# Mutating a minibinder against a Bacteroidota HTH-type transcriptional regulator

The target, a helix-turn-helix (HTH) transcriptional regulator from Bacteroidota, or possibly one domain of it: MEFKEAKNKFVQTWGALGSQWGINKTMAQIHALLMVSHEPVSMEDIMEELQISRGNASMNLRALMDWGIVYKEFKAGERREFFTAEKDLDELAVKISRERSKREIKPALKVLKEVSTIKSDGTEAERHFVDQTTKLYDFVLKAYNVLDKITEYKDNWLTQLLMKFMK

The starting binder, 75 residues with two helices: SELKRLAKEYVANHMQFVADLKEFFTAPLDGKQTDELLDEHNAAFEKNNKESKELVKEMLEALMKMAAEDAKKSQ

This is the structural model for those sequences.
Amino acid sequence: MEFKEAKNKFVQTWGALGSQWGINKTMAQIHALLMVSHEPVSMEDIMEELQISRGNASMNLRALMDWGIVYKEFKAGERREFFTAEKDLDELAVKISRERSKREIKPALKVLKEVSTIKSDGTEAERHFVDQTTKLYDFVLKAYNVLDKITEYKDNWLTQLLMKFMK
Amino acid sequence: SELKRLAKEYVANHMQFVADLKEFFTAPLDGKQTDELLDEHNAAFEKNNKESKELVKEMLEALMKMAAEDAKKSQ
Repeated sequence: MEFKEAKNKFVQTWGALGSQWGINKTMAQIHALLMVSHEPVSMEDIMEELQISRGNASMNLRALMDWGIVYKEFKAGERREFFTAEKDLDELAVKISRERSKREIKPALKVLKEVSTIKSDGTEAERHFVDQTTKLYDFVLKAYNVLDKITEYKDNWLTQLLMKFMK
Repeated sequence: SELKRLAKEYVANHMQFVADLKEFFTAPLDGKQTDELLDEHNAAFEKNNKESKELVKEMLEALMKMAAEDAKKSQ
């Protein structure tokens, strides 16, 4: 496979995979482009490579910087903005995994929140249900926070310790 | 308990996702990407994503079942 062809396939593949997590396809494509670029890439080059508007590129670059996986660089004597991707794969994988977990858990938390906010003056059974589902909401939120820390630590002993605290 | 088992499986799934991400990005940086390697990575990600979503669904169902049982005990 030619390098240019491989690069384009990588960018398209990551774009498609990113959309499965509910993120913008263009956002994932920009990230992939920056990952395979050994030099910082200008806004104008991103727009040309992906055939997207400045507004679209700017919005997605801001989201990538908020995730902490893309950085803005300024060069002395240059007016153009340049961007690079986080190349430390440990840091990158952790940050992407954290964002996926957040997006996967959010719907579950939303359902628990909705069922926990039914009638405030209902029967004793209804009040107990609200109390218990509120406690379950808090438990899931705590479990998410534990998972977030486990993805930062790859040591098996620390992972086992954190899982015990979830009891 | 079933919830505890499911939580452990979810953590394992995320650790595999981290490993898959690192492998996926390593190939293009080393210039060793092939069609077969890309297809293998894509299949691994699709399998992992499907498993993750199913585990979240199962954990939610287990939690809702526990809440319903507790409500019945309080009657």

The site is mostly helical. It includes a hydrophobic patch around the target's Phe10, Trp14 and Leu89, a polar stretch formed by Ser97, Arg100, Ser101 and Glu104, and another nonpolar surface around Phe129, Leu136 and Val140. All structures and binding outcomes here are computed predictions, not measurements.

Each variant makes one mutation in the baseline, which is the best binder so far and initially the starting sequence.

## L29F

What does a phenylalanine do at position 29, late in the binder's first helix?

Predicted binding stays about the same. Leucine only grazes the target's Met35 and Leu89, whereas the larger ring rests against its Lys7 and Val36. The added contact brings no clear advantage, so Leu29 stays.

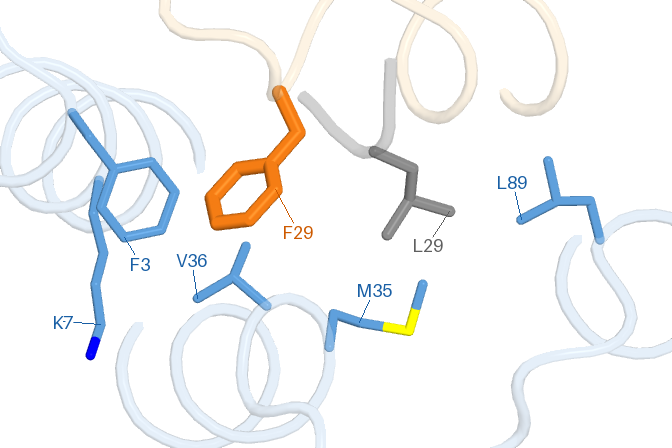
L29F, with the old side chain gray, the new one orange, and target residues including Lys7, Met35, Val36 and Leu89 blue. Only one of the repeated predictions is pictured each time, with dashes for its possible hydrogen bonds; a bond that most other predictions lack is treated as absent in the text.

## Q75H

Does it matter if the binder ends in histidine?

This variant is expected to bind about as well as the baseline. Glutamine, just beyond the second helix, brushes target Ala125, and histidine finds no lasting partner. Binder Asp70 also loses its hydrogen bond to target Gln132, at no evident cost. The mutation is not kept.

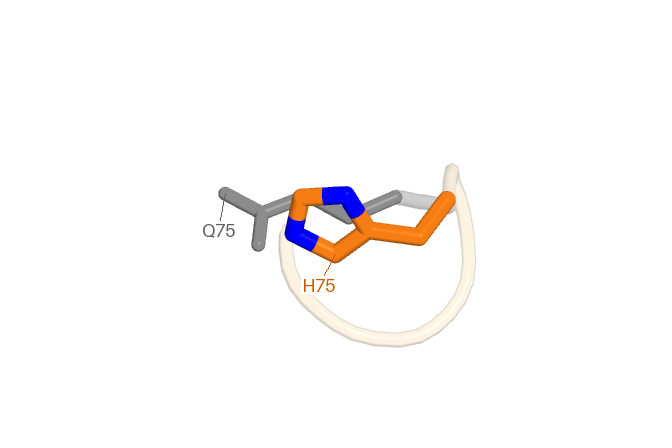
Q75H, with the old binder overlaid on the new pose and no target residue near enough to draw.

## V56I

What comes of adding a carbon to binder Val56, in the second helix?

Predicted binding is essentially unchanged. Valine lies at the fringe of the target's Glu104, Ile105 and Ala108, and isoleucine settles against Glu104. A charged neighbor probably offers little reward for extra hydrocarbon, and valine remains.

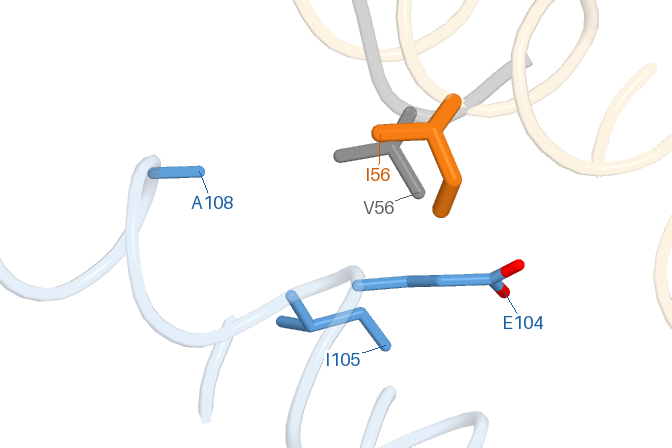
V56I beside target Glu104, Ile105 and Ala108.

## V11I

How does the same swap fare at binder position 11, in the first helix?

It gives neither a better nor a poorer predicted binder. Both side chains touch target Leu147, but isoleucine exchanges the target's Ile150 for Met163 and Met166. This looks like an even trade of hydrophobic partners, and the baseline stands.

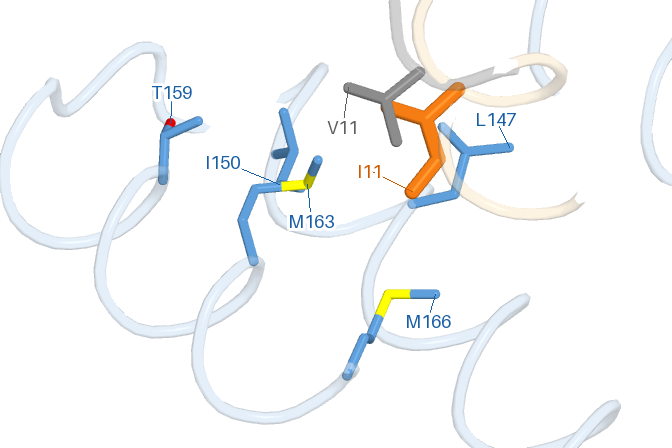
V11I among target Leu147, Ile150, Thr159, Met163 and Met166.

## L29I

What if binder Leu29 becomes its isomer, isoleucine?

Expected binding strength holds level. The faint contacts with target Met35 and Leu89 give way to no steady contact at all. With leucine, phenylalanine and isoleucine performing alike, this position seems to contribute little, and leucine is retained.

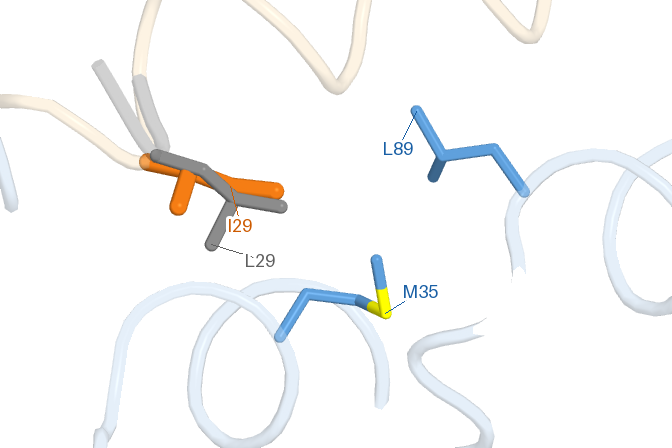
L29I near target Met35 and Leu89.

## A71S

How does a hydroxyl suit binder position 71, late in the second helix?

The variant is a comparable predicted binder and is not carried forward. Alanine sits against target Phe129, while the more polar serine has no persistent partner. That small contact appears dispensable in this baseline.

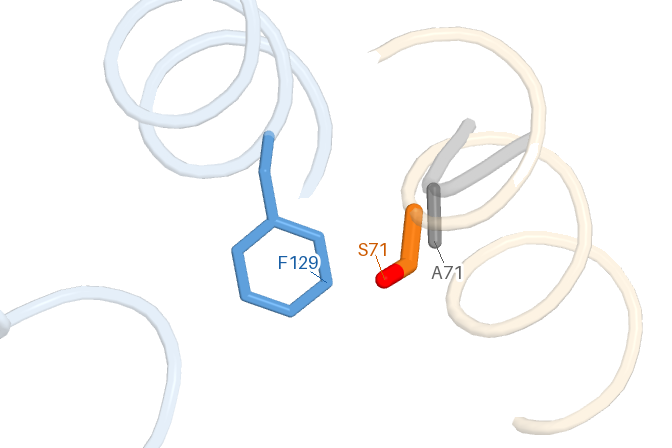
A71S and target Phe129, with the old binder overlaid on the new pose.

## V56A

What happens when binder Val56 is trimmed to alanine?

Predicted binding hardly moves. Alanine gives up valine's slight contacts with target Glu104, Ile105 and Ala108. Since neither adding nor removing a little hydrocarbon matters, packing here probably supplies little. Valine stays.

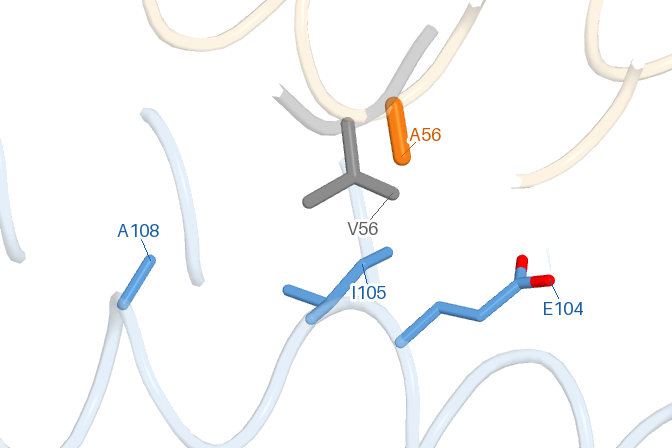
V56A beside target Glu104, Ile105 and Ala108.

## K53S

What follows from shortening Lys53, in the binder's second helix, to serine?

The two designs are expected to bind similarly. Lysine reaches the backbone of target Gln20 with a hydrogen bond, which serine does not replace. A flexible side chain may gain little from a bond that water could also provide. The baseline is unchanged.

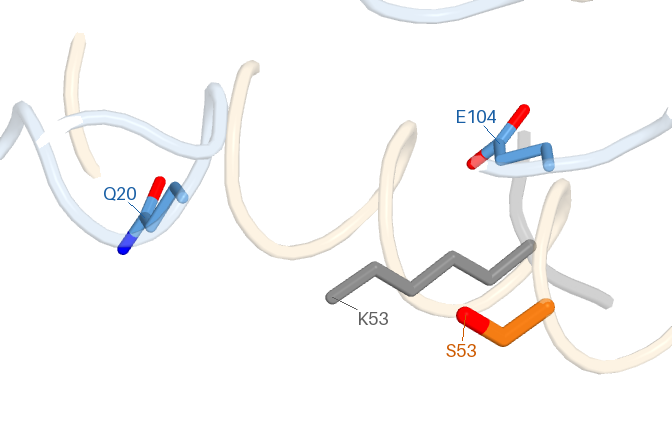
K53S with target Gln20 and Glu104.

## L60V

How does valine compare with leucine at position 60 of the binder's second helix?

There is no clear difference in predicted binding. Leucine leans on target Val111, and the shorter valine meets target Ala108 instead. One nonpolar contact seems to substitute for the other, and Leu60 remains.

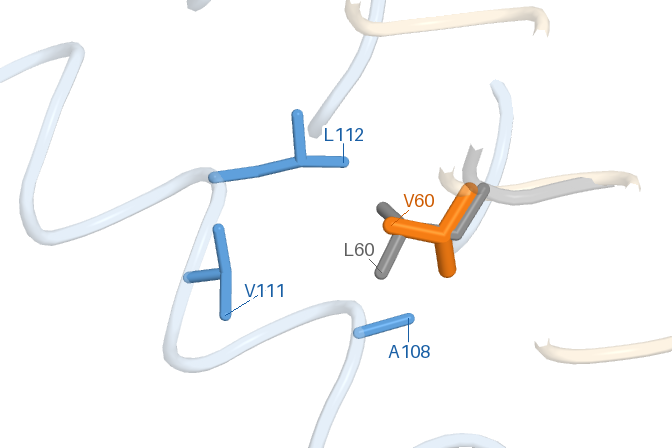
L60V near target Ala108, Val111 and Leu112.

## L63M

What is the effect of methionine in place of binder Leu63, a turn further along?

This variant is a better predicted binder. Both residues lie against target Leu136 and Val140, so the partners alone do not explain the gain. The flexible, unbranched methionine may fit them more comfortably, and binder Tyr10 also gains a hydrogen bond to target Ser101. L63M enters the baseline.

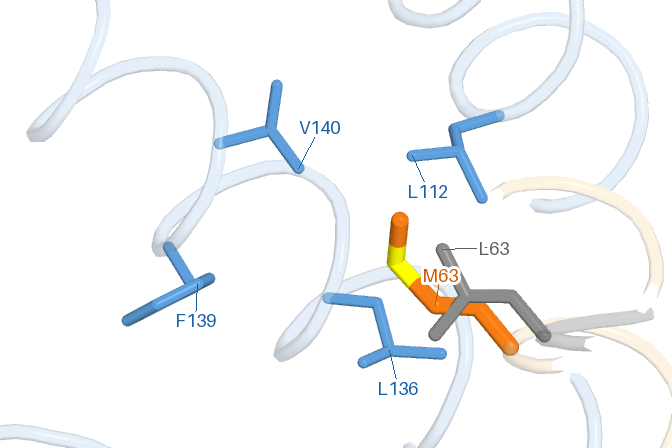
L63M among target Leu112, Leu136, Phe139 and Val140.

## A67Y

With Met63 in place, what does tyrosine do at position 67 of the same binder helix?

Predicted binding is weaker. Alanine nestles against target Phe129, whereas tyrosine contacts the target's Gln132 and Leu136. The ring may be too large for the space the methyl group fills, and so be forced elsewhere. Ala67 is kept.

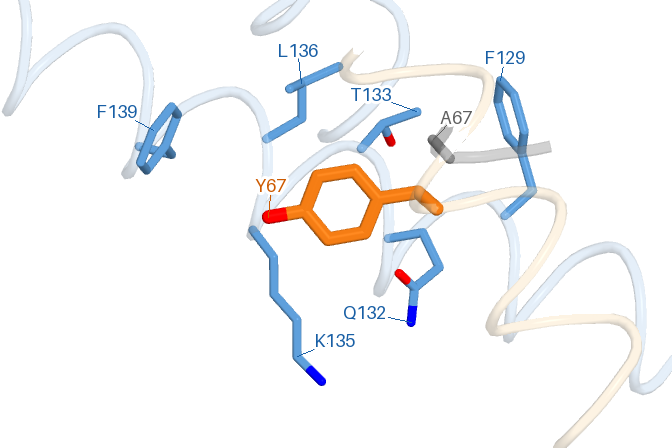
A67Y with target residues including Phe129, Gln132 and Leu136.

## M64I

What if Met64, also in the binder's second helix, becomes isoleucine?

The result is expected to be a stronger binder. Methionine only skims the target's Leu112, Val115 and Phe129, while isoleucine makes firm contact with Phe129. Its compact, branched shape plausibly presents a steadier surface to the ring. The baseline now carries L63M and M64I.

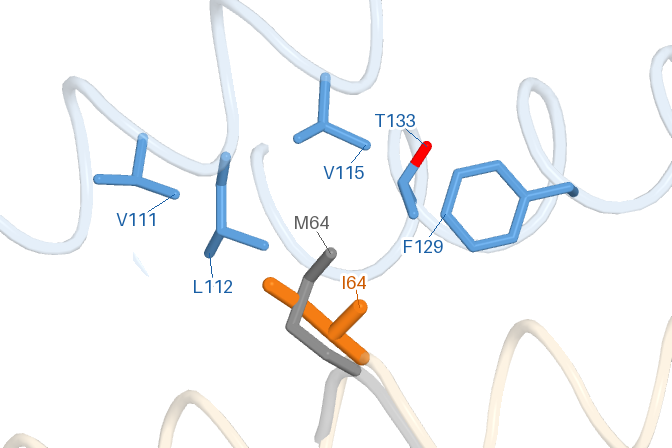
M64I with target Val111, Leu112, Val115, Phe129 and Thr133.

## V56R

How does a positively charged arginine fare at binder position 56?

It makes a poorer predicted binder. Valine touches target Glu104 in this baseline, and arginine keeps that contact while adding a salt bridge. However, the binder shifts on the target: its Tyr10 loses the hydrogen bond to target Ser101, and its first helix trades contacts with target Met166 for Ile105 and Leu147. Isoleucine and alanine are tolerated in the starting design, so arginine's length or charge may drive a rearrangement that outweighs the salt bridge. Valine stays.

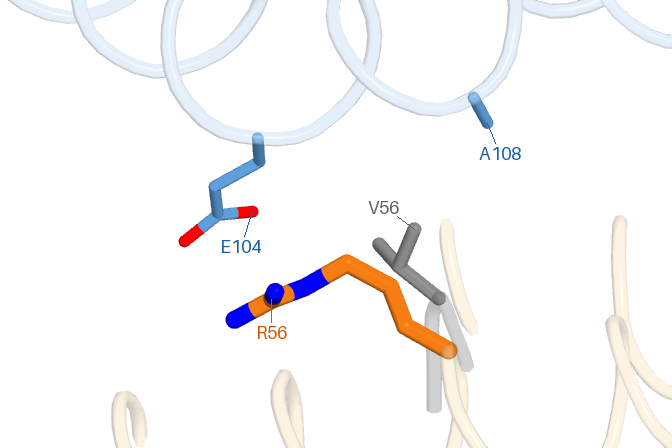
V56R beside target Glu104 and Ala108.

## A71L

What comes of enlarging binder Ala71 to leucine?

The variant is expected to be a weaker binder. Alanine now fits against the target's Ala125, His128 and Phe129, of which leucine retains only Ala125. Binder Ile64 also parts from target Phe129. Given the neutral result for serine, bulk is the likely problem, perhaps propping the helix end away. Alanine is retained.

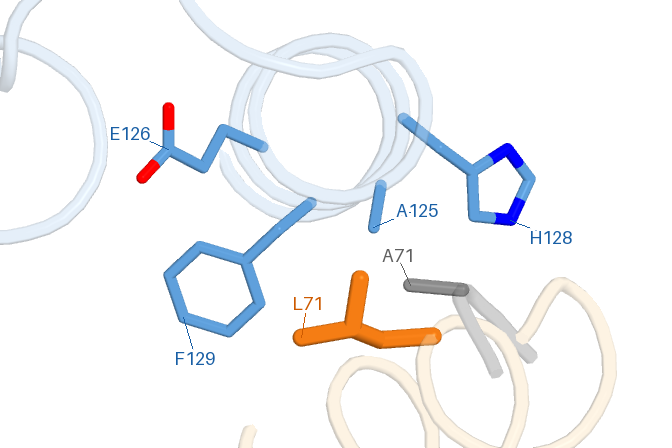
A71L with target Ala125, Glu126, His128 and Phe129.

## Y10R

What happens when arginine replaces Tyr10 in the binder's first helix?

Predicted binding is weaker than the baseline's. Tyrosine hydrogen-bonds to target Ser101 and Glu104 and rests against target Leu158. Arginine replaces all of this with a salt bridge to Glu104, which apparently cannot make up for the lost bonds and aromatic packing. Tyr10 remains.

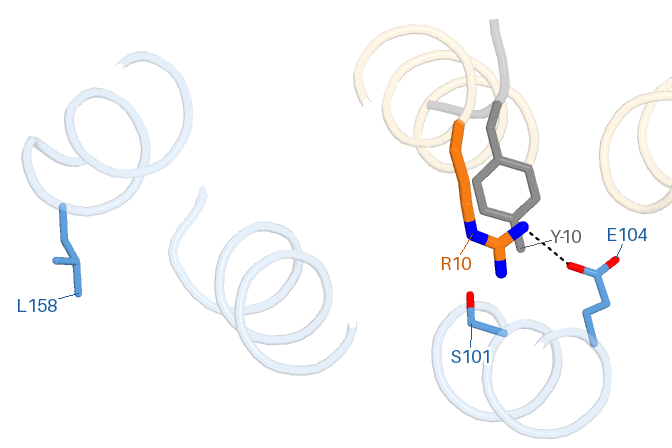
Y10R with target Ser101, Glu104 and Leu158.

## H14Q

How does glutamine compare with histidine at binder position 14, a turn along the first helix?

It yields a far better predicted binder. Histidine hydrogen-bonds to target Ser101, whereas glutamine bonds to the target's Ser97 and Arg100 and lies against its Tyr153. A flexible amide that both donates and accepts hydrogen bonds seems well matched to this polar stretch.

Nearby changes may contribute too. The start of the binder's first helix leaves target Met166 and gains contacts with Leu158 and Thr159, although binder Tyr10 loses its bond to target Glu104. H14Q joins the baseline.

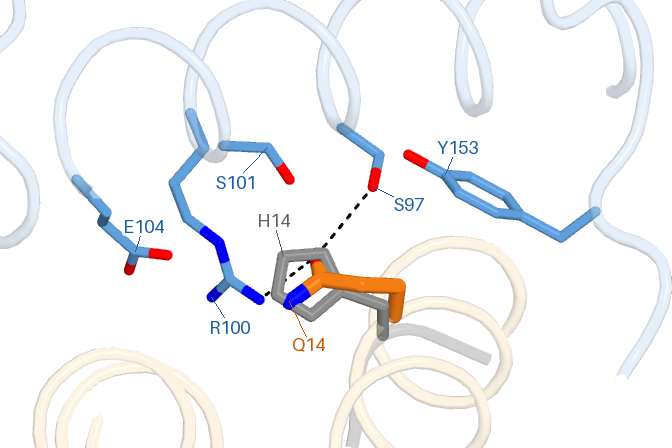
H14Q among target Ser97, Arg100, Ser101, Glu104 and Tyr153.

## L63M, M64I and H14Q together

The best design in the series combines these three mutations and is expected to be a far stronger binder than the start.

Its sequence: SELKRLAKEYVANQMQFVADLKEFFTAPLDGKQTDELLDEHNAAFEKNNKESKELVKEMLEAMIKMAAEDAKKSQ

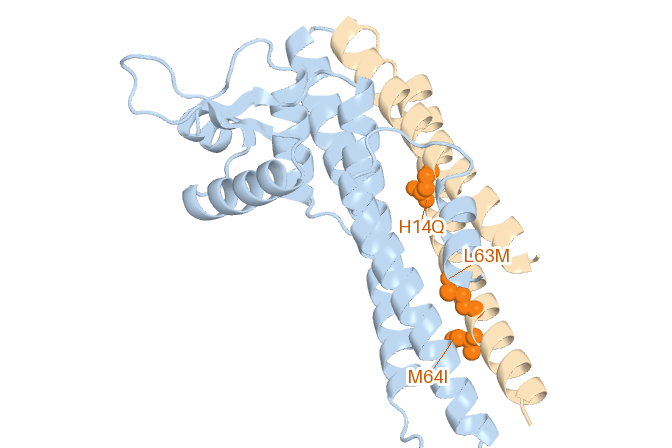
The final complex, with the target pale blue, the binder pale orange, and the side chains changed by H14Q, L63M and M64I as orange spheres.

The predictions favor a binder that covers both nonpolar surfaces and hydrogen-bonds to the polar stretch. The binder's Phe17, Leu21, Phe24 and Phe25 together cover the region of target Phe10, Trp14, Leu89 and Ile96. Its Asn13, Asn48 and Asn49 bond to target Arg100, while its Lys22 and Asp35 pair with target Asp90 and Lys9. None of these is varied, so their importance is inferred from contacts alone.

Among the binder positions tested, the strongest preference is for glutamine over histidine at 14, and position 10 favors tyrosine over arginine. In the second helix, hydrophobic shape appears to matter: flexible methionine is preferred at 63 and branched isoleucine at 64, although the latter's contact with target Phe129 is not evident in the final complex. Positions 11, 29, 53, 60 and 75 tolerate the substitutions tried.

The predictions argue against bulky residues at binder positions 67 and 71, where small ones fit beside target Phe129. They also disfavor arginine at 10 or 56, even though each forms a salt bridge with target Glu104.